# Tuning an antibody against the von Hippel-Lindau protein

The target, the von Hippel-Lindau disease tumor suppressor from a cartilaginous fish: MPEDVSGRPGEAAPLGPLRSHDSCEPSYVTFCNCTGRSVKPVWINYRGEPVPYSTMAAQSGRRMTTYFGHPWMFRDAVSDDRLLVNGHEVFVPPTGQVNEIGQPCYIMVKITIPVYTLKERCLQVVRSLVKREDYRNLEIVGSLYDELEDQPQILKDLERIQKQLAEREETLADRESP

The starting antibody Fv, numbered sequentially along each chain: VH: QVQLQESGAEVMKPGASVKISCKATGYDVTDFLHEWVKQRPGHGLEWIGEIFIKRGWTYYNEKFKGKATFTADTSSNTAYMQLSSLTSEDSAVYYCARHTLGDYYWGQGTTLTVSS VL: DIELTQSPATLSVTPGDSVSLSCRASQSIFDNLHWYQQKSHESPRLLIKYADDLESGIPSRFSGSGSGTDFTLSINSVETEDFGMYFCQQGNDLTFTFGGGTKLEIK

In silico complex, binder last:
Amino acid sequence: MPEDVSGRPGEAAPLGPLRSHDSCEPSYVTFCNCTGRSVKPVWINYRGEPVPYSTMAAQSGRRMTTYFGHPWMFRDAVSDDRLLVNGHEVFVPPTGQVNEIGQPCYIMVKITIPVYTLKERCLQVVRSLVKREDYRNLEIVGSLYDELEDQPQILKDLERIQKQLAEREETLADRESP
Amino acid sequence: QVQLQESGAEVMKPGASVKISCKATGYDVTDFLHEWVKQRPGHGLEWIGEIFIKRGWTYYNEKFKGKATFTADTSSNTAYMQLSSLTSEDSAVYYCARHTLGDYYWGQGTTLTVSS
Amino acid sequence: DIELTQSPATLSVTPGDSVSLSCRASQSIFDNLHWYQQKSHESPRLLIKYADDLESGIPSRFSGSGSGTDFTLSINSVETEDFGMYFCQQGNDLTFTFGGGTKLEIK
């Protein structure tokens, strides 16, 4: 069966509160890869599912029309390591602007490397130097084998974010409802 | 079901004006960015411009400033493009389209013939 | 305006052949290049966005590659339904422009 990457509202329930909505007010952006990594932009669709876009080279930009409230995440294209966008894990485009003659005003949106913990960085380095099938041949503490094999995956991070947002919404609803 | 239905073919004389309609079905025309495209045999496709009806935002390709004007009628859920001072070079198929990140919908095209 | 040059203008093949269509930009557009198919008497249909992202519902025999100024649309094992016009379009500049098209026709 063909995959429907759009995830339209009004079908099956969305996976969580982080999702795109049908209203498509334009938002004009320039994504700027300020990292030394190849970056994979990921659009979070109407069902809250990740939809990857083509890789951006290190130190490159991509001008595009996106839409108000349509969330984006950014990943290392090789390792799927988490990256930051304007200092955050998720970018939600604001309402777009035009100048006095109707031309779209593009805002700069910076993609950067987070401050990783020393352990996270060491795990990244080991993964880049050692094939997955060889991890257990390393003479290291046994618990680190599991951590090496538990590689970054956008779906894990997205599920965490969806759960966190759902919990915040429940807390706010409880305070507003007697 | 999302659909864009354009008005039927037109035969016009030089110097006249024509208004091509693009009726949206399955969504509110004011909620989406719409684009207009011209296609002549031998000249490929040309982007005319875009409109975001909710905010009244219009942006035209410089080649079409003064030639094309975008308007809308929200009560009929319809976008319009008016072409003025027609010449034989305006003879073409004209498309309206709706852009989103997940989808790109096109009208069926309106054939315009300008002849003496 | 950014000029897109498509080559060849016409490509005659038999079903089952694999083909490549070229689009060259007059200046770097990074990866902001999109491919459309237009069959006879139909409106254009988006095939590939941002050089190599296959649009939902498009057969996997289609693929795209390239960055900067040189881009390629590839069709692996052409089927009879694939004959028609193919256009590239850039969205890097404020004014979008299209290539002149490549006609894919049966030999």

The heavy chain covered target C24 to Y28 and set its L101 against an aromatic cluster of target W43, Y53, Y67 and W72. The light chain met target Y53, S54 and R62 to M64, and both chains reached target Q103 and P104.

All structures and outcomes here came from computation rather than measurement, and may not reflect real binding. Each variant was compared with the reference, the best design up to that point.

## 1. Heavy-chain L101A with light-chain D31R, K49L and L94Y

Heavy-chain L101 sat in the aromatic cluster. Light-chain D31 formed a salt bridge with target R62, K49 touched target Y53, and L94 met target Q103, P104 and Y106. Introduced into the starting design, the mutations produced a large loss in predicted binding.

No reliable complex emerged. Alanine may have left a cavity, and arginine may have repelled target R62.

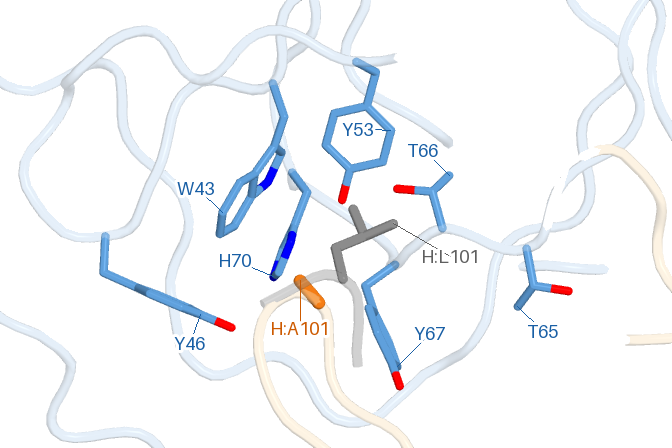
Heavy-chain L101A, with the old side chain gray, the new one orange, and target residues including W43, Y53 and Y67 blue. Only one of the repeated predictions is pictured each time, with dashes for its possible hydrogen bonds; the text counts only contacts that most of the models share.

## 2. Heavy-chain D103S

This CDR-H3 aspartate only grazed target S6. Bearing D103S, the binder was predicted to bind more strongly, and it became the reference.

The serine made no lasting target contact. Heavy-chain Y105 gained target P2, while light-chain N32 lost its hydrogen bond to target R63 and light-chain Y50 left target M64. These shifts did not explain the gain.

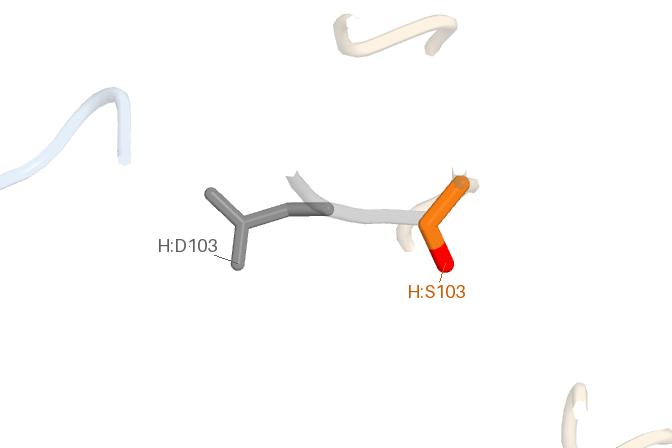
Heavy-chain D103S, with the old binder laid onto the new pose.

## 3. Heavy-chain Y59T and H99K with light-chain F30Y and N92E

Heavy-chain Y59 lay against target G102 to P104, and H99 packed against and hydrogen-bonded to target Y67. Light-chain F30 touched target S60, and N92 grazed target R63. Given these mutations, the binder was expected to bind far worse.

Heavy-chain T59 and light-chain Y30 made only glancing contact. Heavy-chain K99 kept just a backbone hydrogen bond to target Y67, and light-chain E92 gained one to target R63. Lost ring packing probably outweighed that addition.

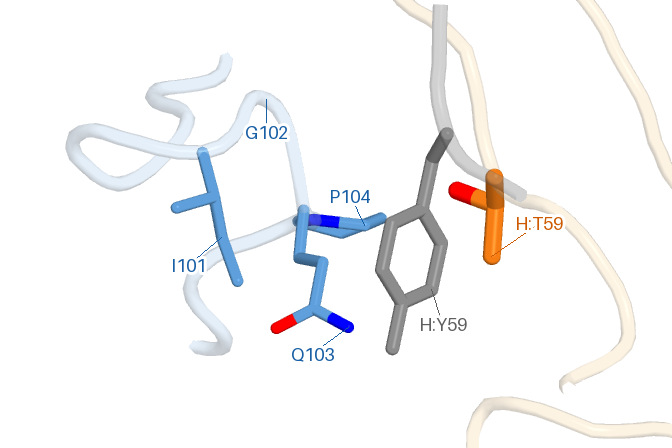
Heavy-chain Y59T beside target G102, Q103 and P104.

## 4. Light-chain D31N and D93L

D31 paired with target R62, while D93 in CDR-L3 brushed target R63. When both mutations went in, predicted affinity fell sharply.

The antibody could not be placed with confidence. Removing negative charges beside target arginines plausibly weakened the attraction.

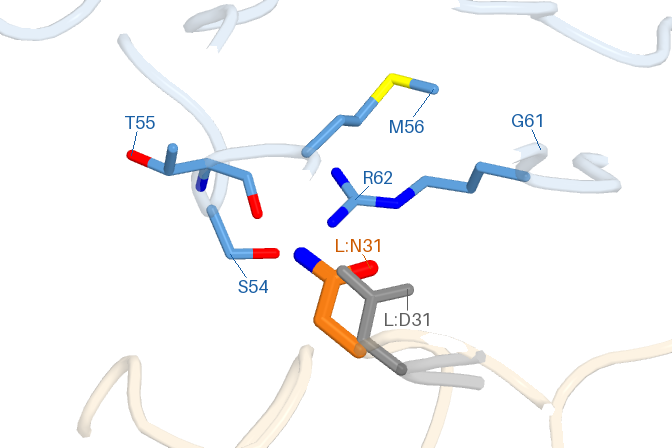
Light-chain D31N laid onto the earlier pose, near target T55, G61 and R62.

## 5. Heavy-chain D31E, G102R and Y105F with light-chain D31W

Heavy-chain D31 grazed target C24 and E25, G102 brushed target Y53, and Y105 touched target P2. Light-chain D31 held the salt bridge. Relative to the reference, the set seemed to strongly disfavor the modelled complex.

No dependable pose remained. Tryptophan could not offer target R62 a counter-charge, which was one possible cause among several.

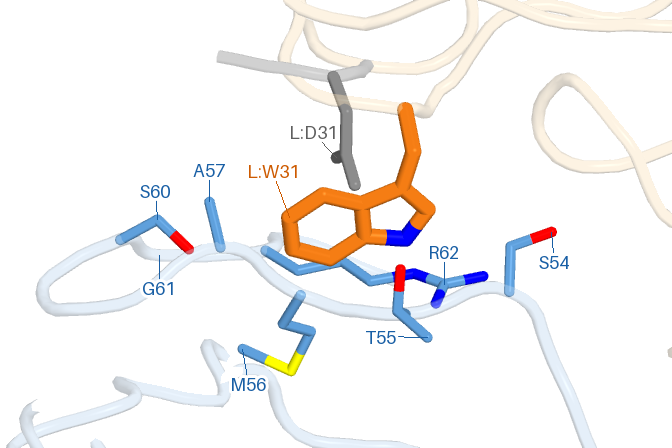
Light-chain D31W near target T55, G61 and R62.

## 6. Heavy-chain R98K with light-chain N32L

Heavy-chain R98 had no stable target contact, and light-chain N32 skimmed target G61 and R62. Introduced into the reference, the pair produced a large loss in computed binding.

The binding mode became uncertain, which such light contacts did not explain. Either residue may have supported the shape of its loop.

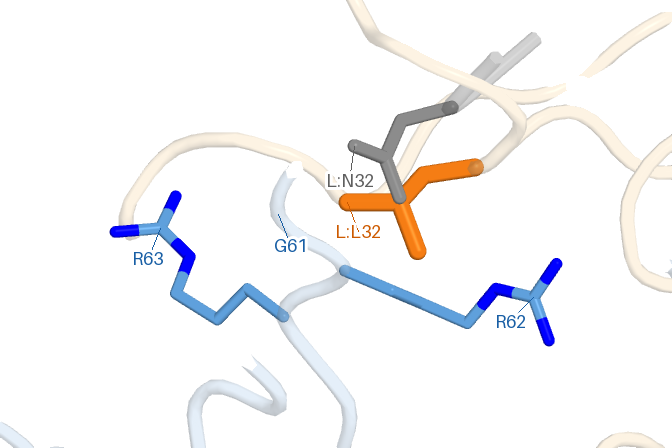
Light-chain N32L beside target G61, R62 and R63.

## 7. Heavy-chain L101V with light-chain N32D

Heavy-chain L101 touched target W43, Y53, T66, Y67 and W72, while light-chain N32 skimmed target G61 and R62. Bearing both mutations, the binder was predicted to bind much less strongly.

Valine lost target W43, T66 and a backbone hydrogen bond to target Y67, and the new aspartate only grazed target R63. Valine was probably too short for the cluster, though N32D may have shared the blame.

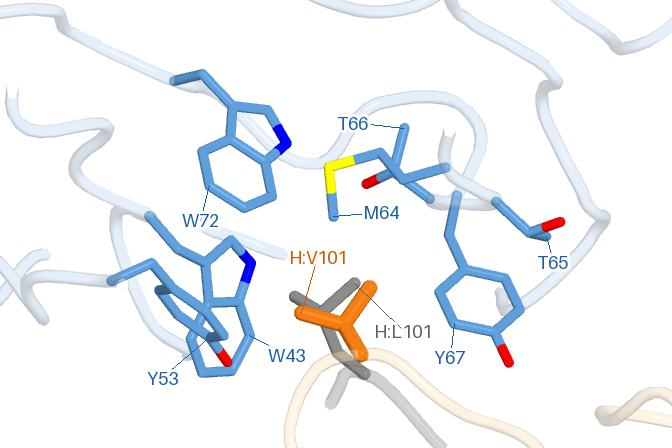
Heavy-chain L101V among target W43, Y53, Y67 and W72.

## 8. Light-chain F30Y and Y50L

F30 in CDR-L1 rested on target S60, and Y50 in CDR-L2 on target R62. Given this pair, the binder was expected to bind far worse.

No convincing complex formed. Aromatic rings stack well against arginine, so leucine may have been a poor substitute.

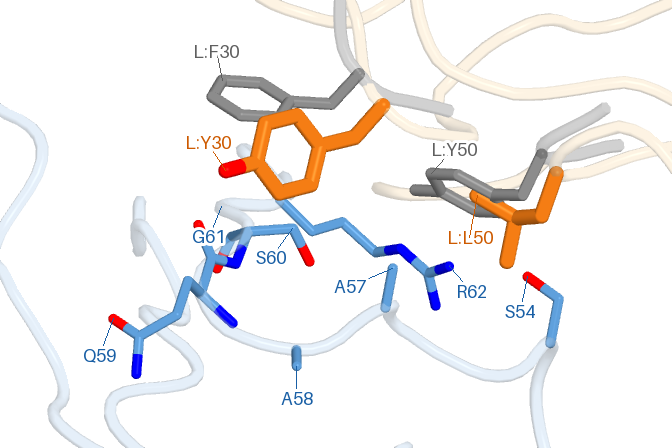
Light-chain F30Y and Y50L laid onto the earlier pose, near target S54, S60 and R62.

## 9. Light-chain F30W and D31S

These neighbors touched target S60 and R62, respectively. With both mutations in place, modelled affinity dropped steeply.

The tryptophan packed against target S60 and G61, but the serine merely brushed target G61 and R62. The missing salt bridge was the likelier culprit.

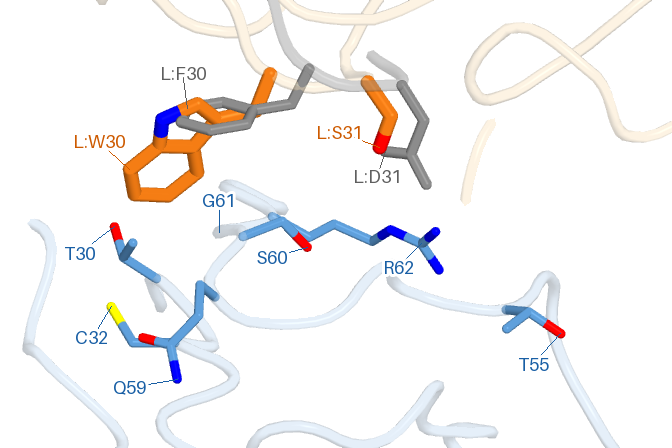
Light-chain F30W and D31S beside target S60, G61 and R62.

## 10. Light-chain Y50G

Y50 lay against target R62. Relative to the reference, glycine here appeared to heavily disfavor complex formation in the prediction.

The antibody had no well-defined placement. This lone mutation showed that the position mattered, presumably through ring packing, although glycine may also have loosened the loop.

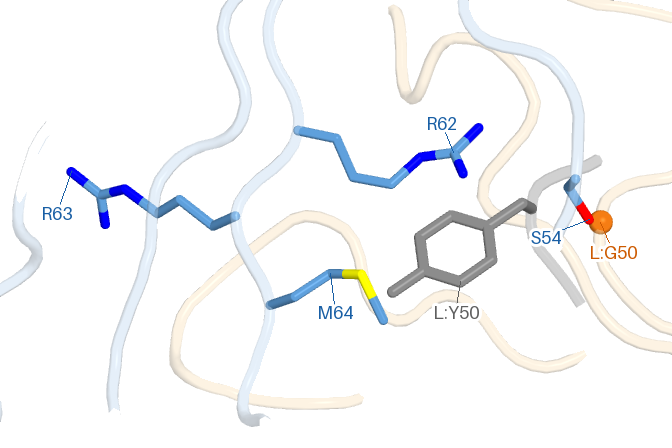
Light-chain Y50G near target S54, R62 and M64.

## 11. Heavy-chain R98F with light-chain Y50E

Heavy-chain R98 lacked a consistent target partner, while light-chain Y50 leaned on target R62. Introduced together, the mutations produced a large loss in predicted binding.

No trustworthy pose resulted. A charge complementary to target R62 may not have made up for the ring, but R98F clouded that reading.

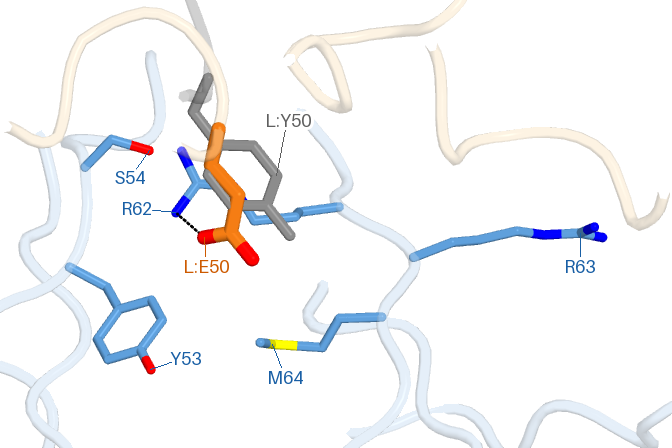
Light-chain Y50E near target Y53, S54 and R62.

## 12. Light-chain F30W and N92Y

F30 touched target S60, and N92 in CDR-L3 scarcely reached target R63. Bearing both mutations, the binder was predicted to bind more strongly, and both joined heavy-chain D103S in the reference.

The tryptophan spread over target T30, G61 and R62. The tyrosine packed against target R63 and made a backbone hydrogen bond with it. Elsewhere, heavy-chain E50 gained a hydrogen bond to target Y28. Broader aromatic coverage probably helped, with the salt bridge intact this time, unlike in variant 9. Neither mutation was tested alone.

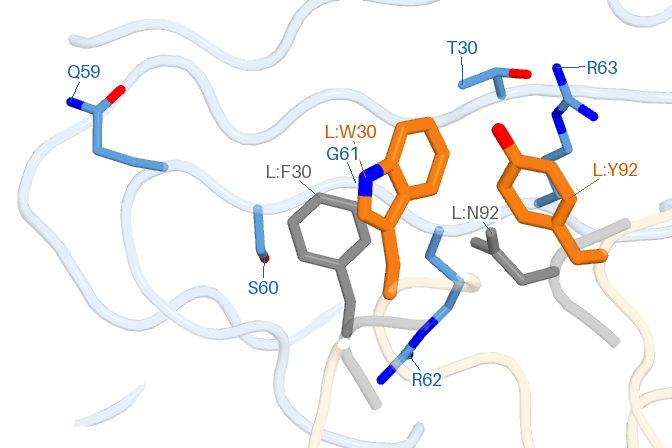
Light-chain F30W and N92Y beside target T30, G61, R62 and R63.

## 13. Heavy-chain Y59I with light-chain D31N

Heavy-chain Y59 rested on target Q103 and P104, and light-chain D31 paired with target R62. When these mutations went in, computed affinity fell sharply.

Isoleucine kept only target P104, and asparagine just skimmed target T55, G61 and R62. Asparagine resembles aspartate in size, so the lost charge was a likely cause, though Y59I may have contributed.

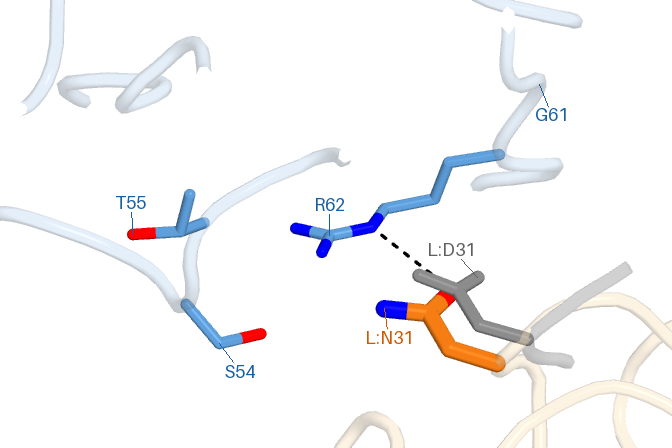
Light-chain D31N near target T55, G61 and R62.

## 14. Heavy-chain G102D with light-chain A51T, D53M and G91S

Heavy-chain G102 made a backbone hydrogen bond to target Y53. Light-chain A51 had no regular contact, D53 hydrogen-bonded to target S54, and G91 grazed target R63 and Y106. Relative to the reference, the set seemed to favor the modelled complex, and all four were carried forward.

Heavy-chain D102 now touched target W43, and light-chain M53 packed against target Y53 and S54. Light-chain T51 and S91 added no contacts. Methionine's flexible, nonpolar side chain may have suited the target tyrosine, but no single mutation could be credited.

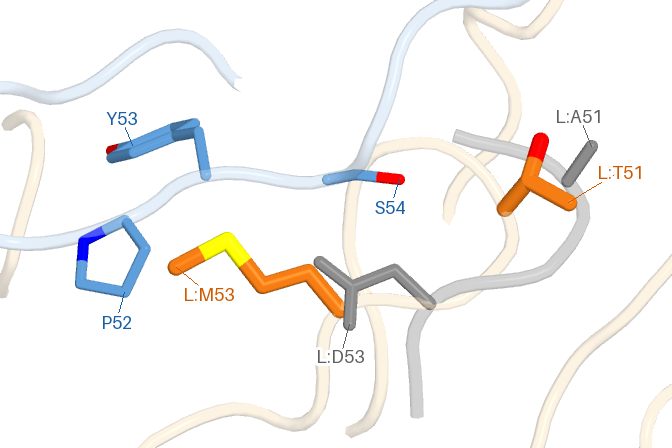
Light-chain D53M and A51T near target P52, Y53 and S54.

## 15. Heavy-chain Y59H

Y59 in CDR-H2 lay on target Q103 and P104. Given histidine, the binder was expected to bind about as well as before, and the reference kept tyrosine.

Histidine retained only target P104. The contact with target Q103 was apparently dispensable, and a smaller ring may have sufficed.

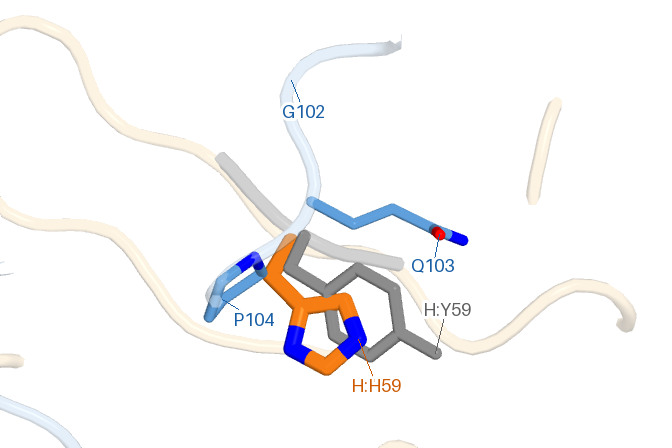
Heavy-chain Y59H beside target G102, Q103 and P104.

## 16. Light-chain W30E and D31Q

W30 covered target T30 and G61 to R63, while D31 paired with target R62. Introduced into the reference, the mutations produced a large loss in predicted binding.

Glutamate kept only target G61, glutamine made no salt bridge, and light-chain N32 stopped packing against both target arginines. Losing the ring and the charge pair together likely loosened CDR-L1's hold.

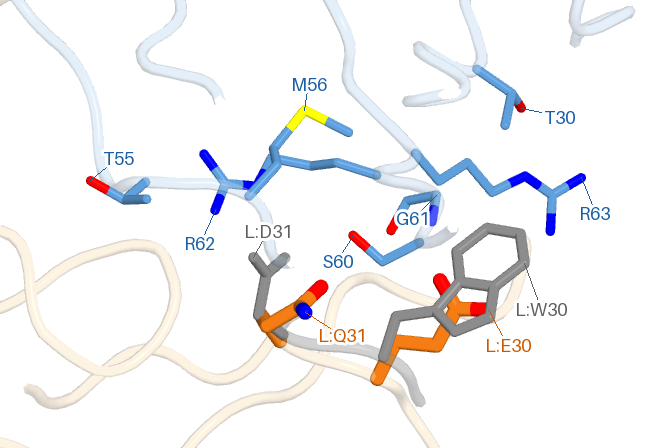
Light-chain W30E and D31Q near target T30, G61, R62 and R63.

## The resulting design

Variant 14 was the best overall, with far better predicted binding than the start. It carried heavy-chain G102D and D103S, plus light-chain F30W, A51T, D53M, G91S and N92Y.

Its sequence: VH: QVQLQESGAEVMKPGASVKISCKATGYDVTDFLHEWVKQRPGHGLEWIGEIFIKRGWTYYNEKFKGKATFTADTSSNTAYMQLSSLTSEDSAVYYCARHTLDSYYWGQGTTLTVSS VL: DIELTQSPATLSVTPGDSVSLSCRASQSIWDNLHWYQQKSHESPRLLIKYTDMLESGIPSRFSGSGSGTDFTLSINSVETEDFGMYFCQQSYDLTFTFGGGTKLEIK

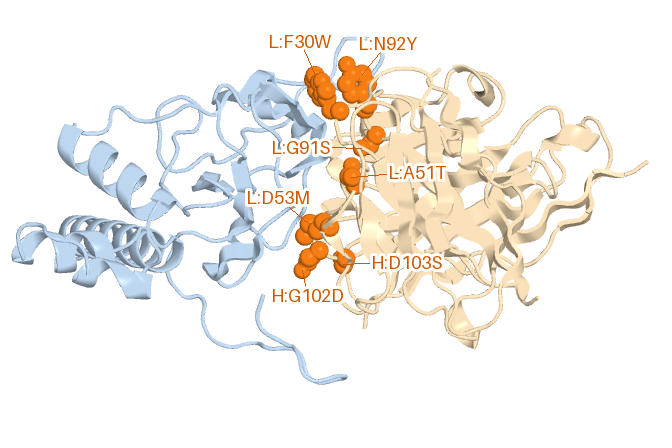
The whole final complex, with the target pale blue, the binder pale orange, and side chains that differ from the start as orange spheres.

## What this target wants

Around target R62 and R63, the predictions favored an acid flanked by aromatics: light-chain D31 for the salt bridge, with light-chain W30, Y50 and Y92 for packing. Every variant that replaced light-chain D31 or Y50 fared far worse, although only Y50 was changed alone.

At the target's aromatic cluster, they favored leucine at heavy-chain 101, with heavy-chain D102 and light-chain M53 arriving together at its edges. Serine beat aspartate at heavy-chain 103 without any lasting contact. Against target P104, tyrosine or histidine served at heavy-chain 59. Heavy-chain F32, L33, E50, F52, R55 and W57 lined target C24 to Y28 but were never varied.

The predictions argued against neutralizing or reversing the charge at light-chain 31, removing the rings around it, or shortening heavy-chain L101. They also suggested caution with light-chain N32 and heavy-chain R98 and H99, which changed only in combinations that fared badly.